Side-chain replacements in a nanobody against a bacterial Rieske protein

The target is a bacterial Rieske domain-containing protein: MAKFLAVCQLDTFASGTMRNIQIGKKKIVVIRQGDELYALEDRCSHENYPLSDGFLEDGKIACAMHGAEFDLKTGEALALPAYENVKTYIVRMNDGMVEVQVD

The starting binder is a nanobody, numbered sequentially along its chain: EVQLVESGGGLVQPGGSLTLSCAASGFTFSTSSMAWYRQAPGKKRELVAGITSEGYTVYMDSVKGRFTISRDNAKNSVYLQMNSLRAEDTAVYYCARRERIGGIIINGAHWGQGTLVTVSS

The predicted pose of the binder on its target:
């Protein structure tokens, strides 16, 4: 059975914002764009730099350290060879709560 | 309260240069990340360049080597030097800030009114 952990109430999570959370050793950034939620490993894959310090675009995020861009839905590294994809996490809304699957 | 005022746009020929400026007020500029976004007609707004409070810079691939983002914390200003301009650079350019408030990261939540750059022969 997959385990979901609560992050925040949806009505406190404005569109165009993100939250970084840590669950054990996992650092996760949760992102809202409009009605869509995304969750990714909060780490630019090259230099251990927080992805949450990056710059959002529609559907992607740019790492501020090296300019690598990542697709928010898939974690795929875009446009910059030499960067590995970042891990994604399943995120859901459950009775007004934003939740992330951690296992 | 938060104000971002872009300037420096205009009409320029291909191969020309422009410097965009963004004057910021109403927040702690020196600890904020700043970015330039642009939006051409019928297109989504896209990141052009970003600069962190620590001085790291990022550029979209099509502007690397042509555009330089910089900041002057004493003047609460961010700049975009645009060289070797091309027709596809035609867009409204927006200054934006990024700020962390507690555990919440605001990224692109405050925008200026934009400054138009038109590149045509």
């Amino acid at each position: 059975m997959a385990k979901f952990l609560a992050v925040c109430q949806l009505d406190t999570f404005a569109s165009g914002t993100m939250r970084n959370i840590q669950i054990g050793k996992k650092k996760i950034v949760v992102i809202r764009q409009g009605d869509e939620l995304y969750a990714l490993e909060d780490r630019c894959s090259h230099e251990n730099y927080p992805l949450s310090d990056g710059f959002l675009e529609d559907g992607k995020i740019a790492c501020a350290m090296h300019g690598a861009e990542f697709d928010l839905k898939t974690g795929e590294a875009l446009a910059l060879p030499a960067y590995e994809n970042v891990k994604t996490y399943i995120v859901r809304m459950n009775d007004g709560m934003v939740e992330v699957q951690v296992d | 309260e938060v104000q971002l005022v872009e300037s420096g746009g205009g009409l320029v020929q291909p191969g020309g240069s422009l410097t965009l400026s963004c004057a910021a007020s109403g927040f702690t500029f020196s600890t904020s990340s700043m970015a330039w976004y642009r939006q051409a007609p019928g297109k989504k707004r896209e990141l052009v360049a970003g600069i962190t409070s620590e001085g790291y810079t990022v550029y979209m691939d099509s502007v690397k080597g042509r555009f330089t983002i910089s900041r002057d914390n004493a003047k609460n200003s961010v700049y975009l030097q645009m060289n070797s301009l091309r027709a596809e650079d035609t867009a409204v350019y927006y200054c934006a800030r990024r700020e962390r408030i507690g555990g919440i990261i605001i990224n692109g939540a405050h925008w200026g009114q934009g400054t138009l750059v038109t590149v045509s022969s």

All structures and binding effects described here are computed, and none is measured.

Q: Binder Arg98, in CDR3, hydrogen-bonds to the backbone of target Ser52 and rests against Asp53, forming a salt bridge. Is the R98K variant predicted to be the better binder here?

A: No, it is predicted comparable, and the starting design remains the current lead. Lysine keeps the hydrogen bond and packing without the salt bridge, while binder Ile106 gains contact with target Thr17. The salt bridge itself seems dispensable.

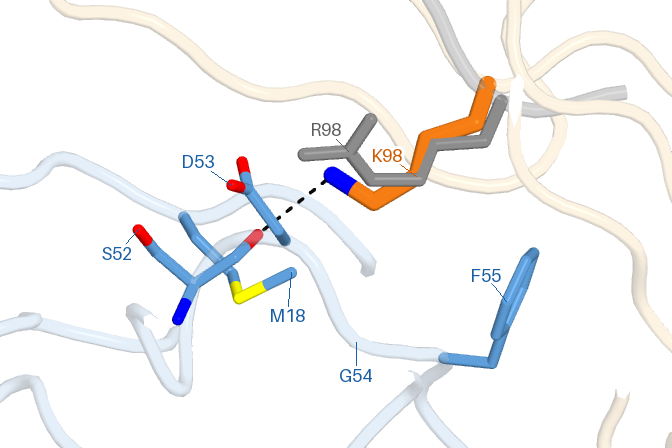
R98K, with the old side chain in gray, the new one in orange, and target residues including Ser52 and Asp53 in blue. Dashes in these pictures mark polar contacts in a single prediction; the text follows the consensus of the predictions, so the two can differ.

Q: Binder Ser33, in CDR1, lies against target Phe55. Is S33V a neutral change as far as predicted binding goes?

A: Yes, neutral, so serine stays. Valine also touches the ring. Contacts shift elsewhere, perhaps cancelling out: binder Gly103 gains a backbone hydrogen bond with target Asn20, but binder Tyr37 loses its bond to target Leu56, and binder Asp61 approaches the like-charged target Glu69.

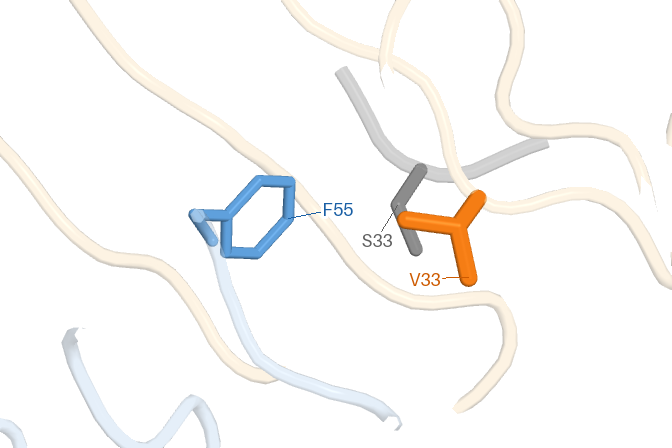
S33V beside target Phe55.

Q: Binder Gly50, in CDR2, only grazes target Phe55. Is predicted binding lower or higher after G50F?

A: Much lower, and glycine stays. The variant cannot be placed reliably on the target. A likely reason is that glycine, lacking a side chain, leaves room that target Phe55 needs.

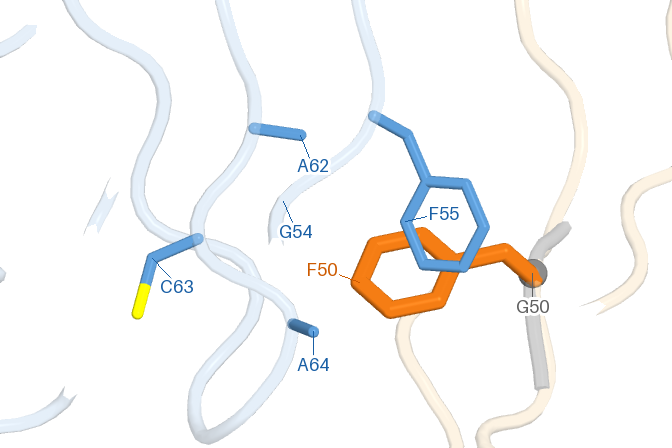
G50F overlaid on the earlier design's pose, near target Gly54, Phe55 and Ala64.

Q: Binder Gly103, in CDR3, makes faint contact with target Met18, Arg19 and Asn20. Is the G103N variant predicted to be the better binder?

A: Yes, predicted better, and it becomes the current lead. Asparagine pairs backbone to backbone with target Asn20, hydrogen-bonds further to that backbone and packs against the residue. Binder Ile106 gains contact with target Thr17, although binder Arg100 loses its bond to target Asn20. The replacement probably secures CDR3 along this target strand.

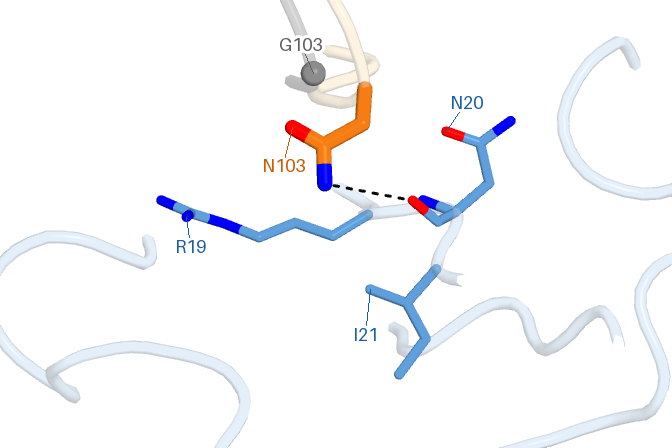
G103N beside target Arg19, Asn20 and Ile21.

Q: Binder Gly108, also in CDR3, has no lasting contact with the target. Is G108I neutral for predicted binding?

A: No, it is predicted to be beneficial and joins the current lead. Isoleucine makes no lasting contact either, so contacts do not explain the gain. A branched side chain might help by limiting the loop's flexibility.

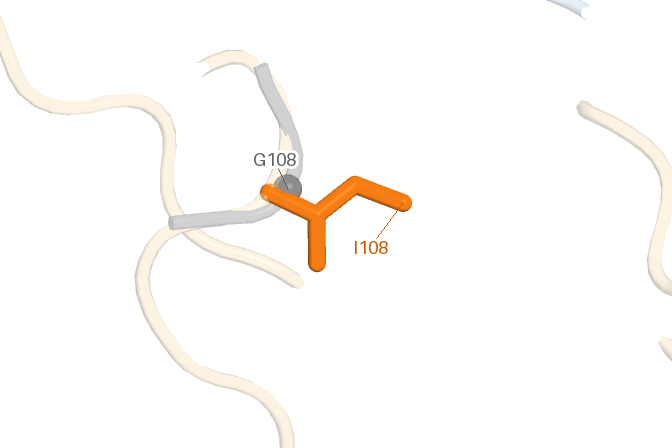
G108I, with no target residue near enough to show.

Q: Binder Asn103 packs against target Asn20 and hydrogen-bonds with its backbone. Is modelled binding lower or higher after the reversal N103G?

A: Much lower, so asparagine is retained. Glycine keeps the backbone pairing but loses the additional hydrogen bond and the packing, and the salt bridge from binder Lys44 to target Asp58 disappears. Backbone pairing alone apparently cannot match what asparagine provides.

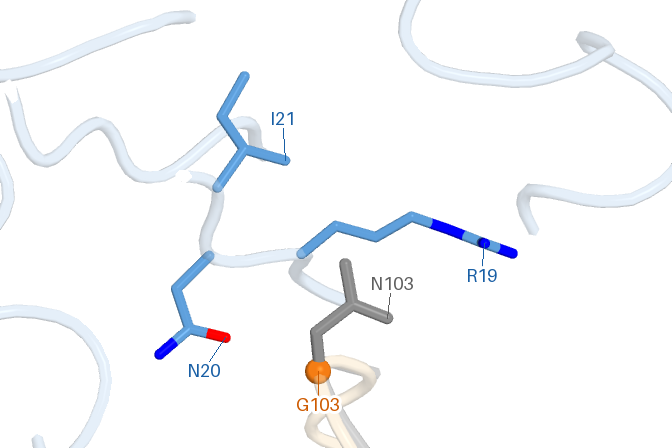
N103G next to target Arg19, Asn20 and Ile21.

Q: In the current lead, binder Arg98 meets target Asp53 through packing, a salt bridge and a hydrogen bond to its backbone. Is the R98H variant predicted to bind better?

A: No, predicted worse, and it is set aside. Histidine hardly reaches target Ser52, Asp53 or Gly54. Neighboring residues gain contacts, but binder Asn107 loses its backbone pairing with target Gly16. Shorter and mostly uncharged, histidine is probably a poor match for this acidic spot.

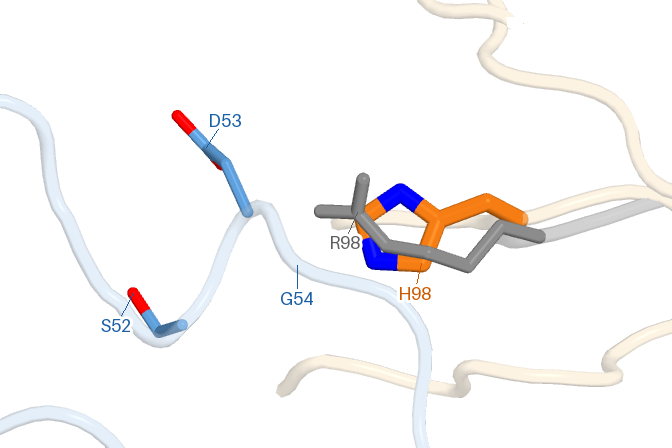
R98H near target Ser52, Asp53 and Gly54.

Q: Binder Ile104, in CDR3, leans on target Arg19. Is I104Y a neutral change for computed binding?

A: Yes, neutral, and isoleucine stays. Tyrosine touches target Phe13, Thr17 and Arg19, and hydrogen-bonds to Thr17 and the Ala14 backbone. These extra contacts bring no predicted gain, perhaps because they only repay the cost of immobilizing the ring and stripping water from its hydroxyl.

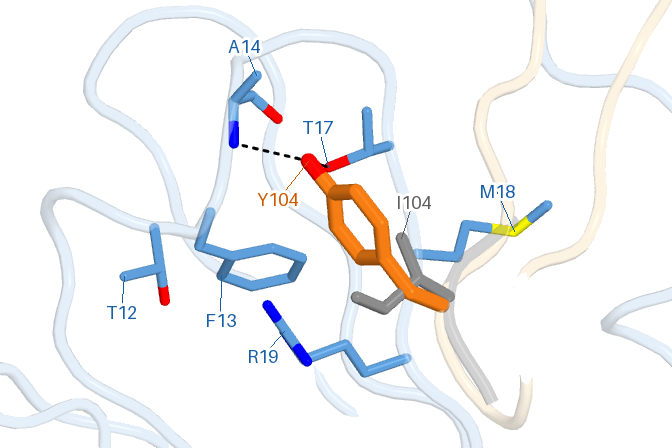
I104Y with target Phe13, Ala14, Thr17 and Arg19.

Q: Binder Arg98 still forms its salt bridge with target Asp53, in a lead carrying G103N/G108I. Is predicted binding lower or higher after R98K in this setting?

A: Higher, and lysine enters the current lead. It trades the contacts with target Asp53 for hydrogen bonds to the backbones of Ser52 and Gly54, while binder Ile105 gains packing against target Asn20. Its compact charged tip may suit the backbone carbonyls at this helix end. Since R98K is neutral in the starting design, the benefit appears to depend on the altered loop.

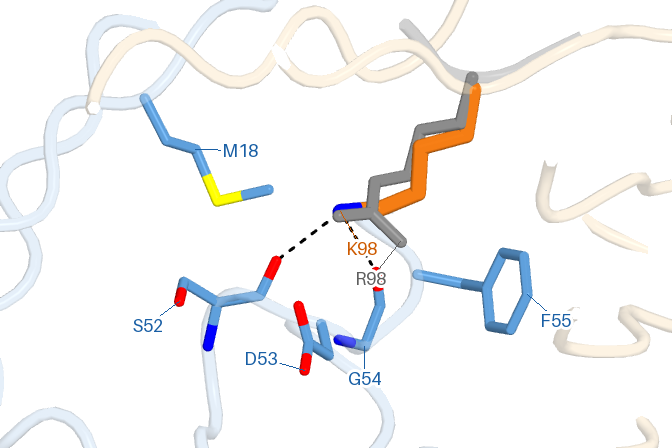
R98K among target Ser52, Asp53, Gly54 and Phe55.

Q: Binder Ile51, in CDR2, has only marginal contact with target Phe55. Is the I51Y variant expected to be the better binder?

A: No, predicted worse, so isoleucine remains. Tyrosine's contact is just as marginal. Binder Lys44 gains packing against target Asp58, but binder Ser33 loses touch with target Phe55. The larger ring may act indirectly, distorting the nanobody's binding face.

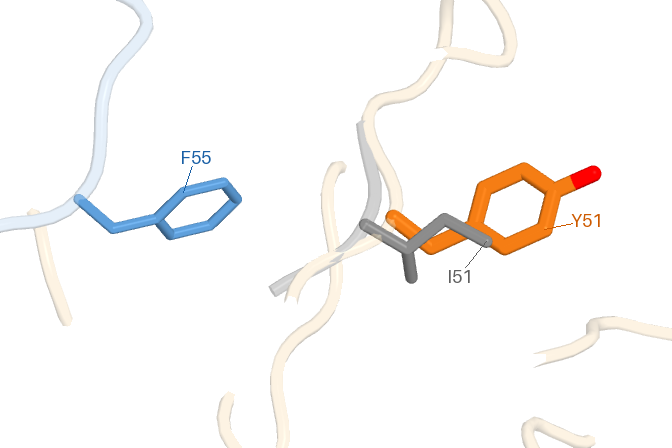
I51Y and target Phe55.

Q: Binder Lys98 hydrogen-bonds to the target backbone at Ser52 and Gly54. Is K98Y neutral as far as predicted binding goes?

A: No, it is strongly detrimental, and lysine stays. Tyrosine lies against target Phe55 but makes neither hydrogen bond. Aromatic packing seems a poor substitute for a flexible, positively charged donor here.

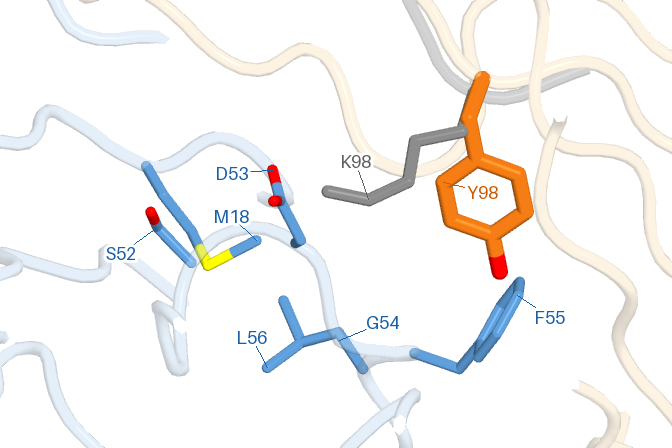
K98Y near target Ser52, Asp53, Gly54 and Phe55.

Q: With Lys98 in place, binder Asn103 keeps its packing and hydrogen bonds with target Asn20. Is computed binding lower or higher after N103G now?

A: Much lower again, and the current lead is unchanged. Only the backbone pairing survives at this position. This time nothing is lost elsewhere, which strengthens the inference that asparagine itself matters, through its contacts or by being less flexible than glycine.

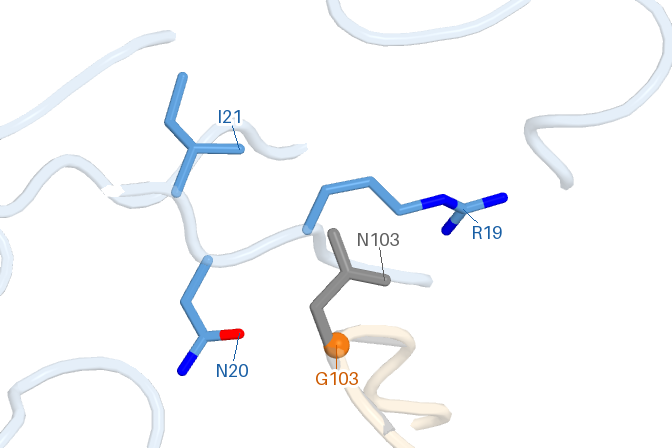
N103G alongside target Arg19, Asn20 and Ile21.

Q: Binder Val58, in CDR2, sits against target Phe55 and Gly67. Is the V58N variant predicted to bind better?

A: No, predicted comparable, so valine stays. Asparagine exchanges that packing for a hydrogen bond to the backbone of target Ala64. Among other shifts, binder Glu54 gains a bond to target Tyr49, while binder Ser33 leaves target Phe55. The gains and losses appear to balance.

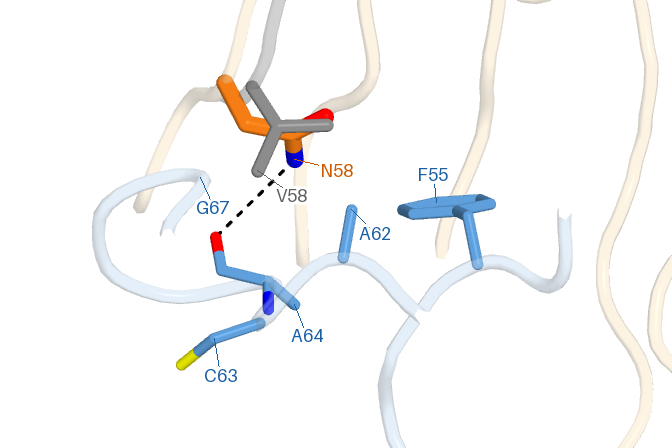
V58N with target Phe55, Ala64 and Gly67.

Q: Binder Thr52, in CDR2, also touches target Phe55. Is T52W a neutral change for modelled binding?

A: No, it is highly detrimental and is dropped. Tryptophan contacts target Asp53, Phe55, Cys63 and Ala64 and hydrogen-bonds to the Asp53 backbone. However, binder Ser33 and Val58 lose target Phe55, and binder Lys98 loses its bond to target Ser52. The bulky ring probably makes its contacts by displacing its neighbors.

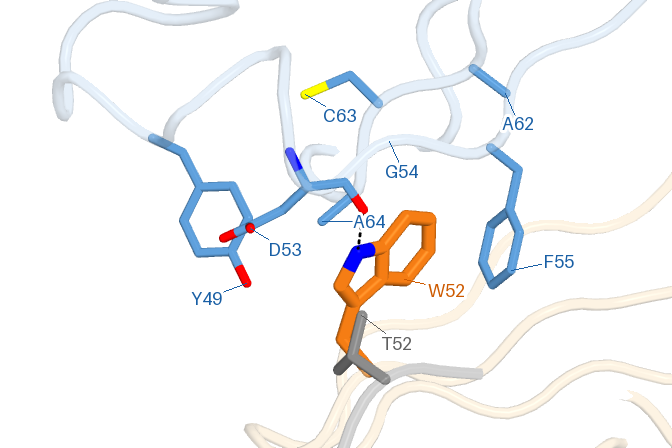
T52W among target Asp53, Phe55, Cys63 and Ala64.

Q: Binder Tyr56, in CDR2, rests on target Tyr49 and Met65. Is predicted binding lower or higher after Y56H?

A: Neither; it is essentially the same, and tyrosine stays. Histidine touches the same residues, suggesting that either flat ring can cover this patch.

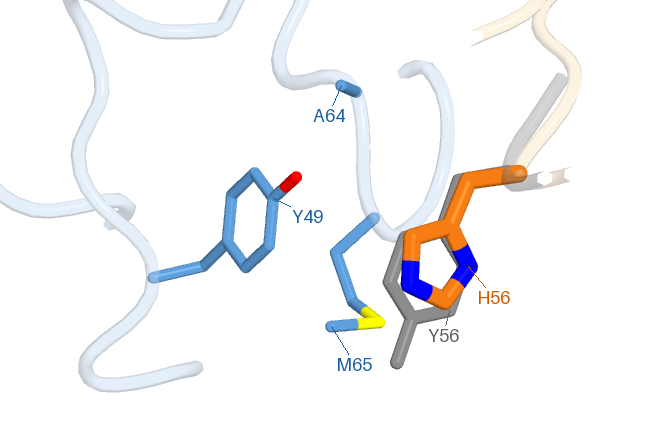
Y56H beside target Tyr49, Ala64 and Met65.

Q: Binder Ala35, in CDR1, is in contact with target Phe55. Is the A35Y variant predicted to be the better binder?

A: No, predicted worse, and alanine is kept. Tyrosine still meets target Phe55, but binder Ser33 no longer does. Binder Val58 also loses target Gly67, and the salt bridge from binder Lys44 to target Asp58 breaks. The added bulk may wedge the surfaces apart.

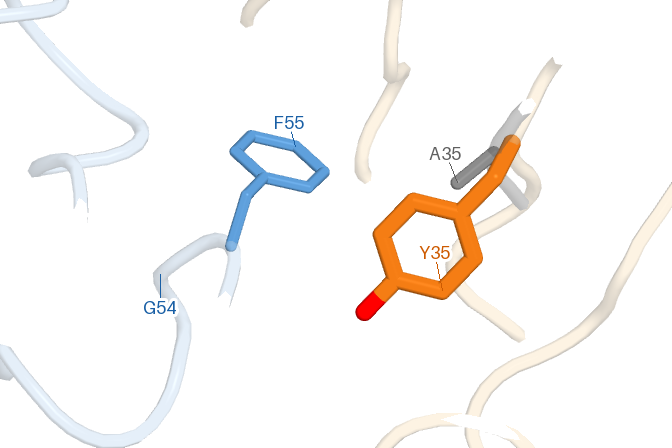
A35Y next to target Gly54 and Phe55.

Q: Binder Gly50 still only brushes target Phe55. Is G50L neutral for predicted binding?

A: No, it is severely detrimental, so glycine remains. No dependable bound arrangement emerges. Leucine and phenylalanine fare alike, which points to size as the problem, even beside a hydrophobic target residue.

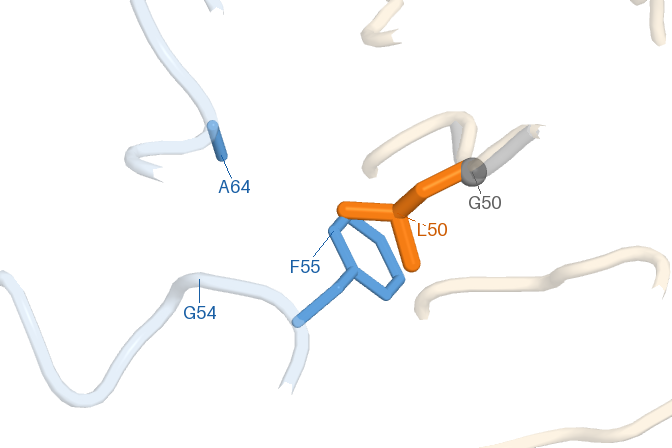
G50L superimposed on the earlier design's pose, with target Gly54, Phe55 and Ala64.

Q: Binder Ser33 lies against target Phe55 in the current lead. Is computed binding lower or higher after S33T?

A: Higher, and threonine is carried forward. It keeps that contact, while binder Thr52 gains packing against target Ala64 and binder Ile105 against target Ser52. Binder Lys98 loses its bond to target Ser52. Adding a methyl group while keeping the hydroxyl may refine the fit, though the neutral valine result comes from a different lead and does not isolate the hydroxyl's role.

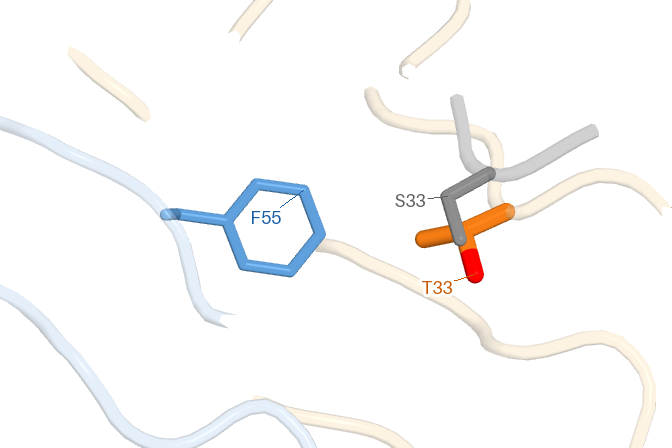
S33T beside target Phe55.

Q: Binder Lys98 now packs against target Asp53 and hydrogen-bonds to the Gly54 backbone. Is the K98L variant predicted to bind better?

A: No, predicted far worse, and lysine stays. The modelled complex is too uncertain to assign contacts. Leucine's side chain has neither charge nor a hydrogen-bond donor, which probably leaves this polar site unsatisfied.

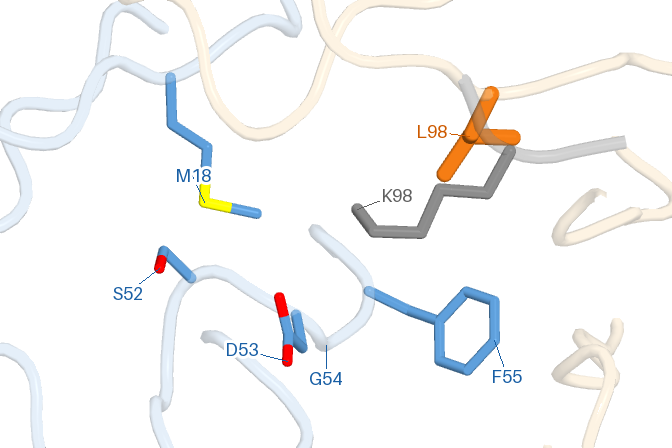
K98L with target Ser52, Asp53 and Gly54.

The best design overall carries S33T/R98K/G103N/G108I and is predicted to bind far better than the start: EVQLVESGGGLVQPGGSLTLSCAASGFTFSTSTMAWYRQAPGKKRELVAGITSEGYTVYMDSVKGRFTISRDNAKNSVYLQMNSLRAEDTAVYYCARKERIGNIIINIAHWGQGTLVTVSS

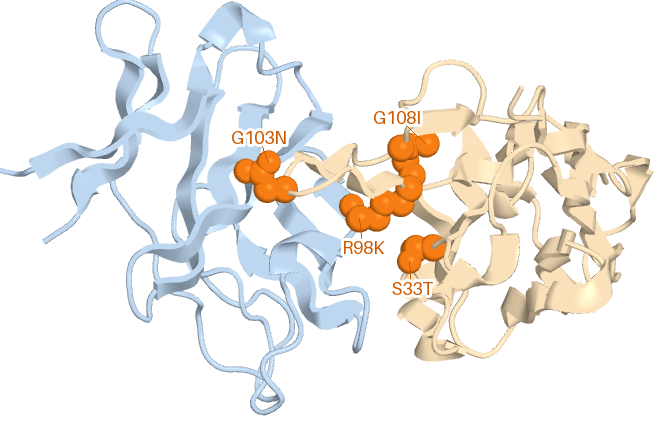
The whole final complex, with the target in pale blue, the binder in pale orange and side chains that differ from the start as orange spheres.

The predictions favor a CDR3 that runs along the target strand from Gly16 to Asn20. Binder Asn103, Ile105 and Asn107 pair with its backbone, while binder Ile104 and Ile106 cover target Arg19 and Thr17. Asparagine is strongly preferred to glycine at binder position 103, and isoleucine is preferred at 108 despite making no steady contact.

Near target Ser52, Asp53 and Gly54, they favor long, positively charged side chains. Binder Arg100 supplies a salt bridge, and lysine does best at position 98 in the altered loop, where histidine, tyrosine and leucine all lower predicted binding. In the framework, binder Lys44 complements target Asp58.

Around target Phe55, they favor modest side chains on the binder: threonine at 33, alanine at 35 and glycine at 50, flanked by Leu47, Thr52 and Val58. Binder positions 56, 58 and 104 tolerate the alternatives tried. Bulk at 35, 50, 51 or 52 is best avoided, since it lowers predicted binding even when the new side chain makes more contacts of its own.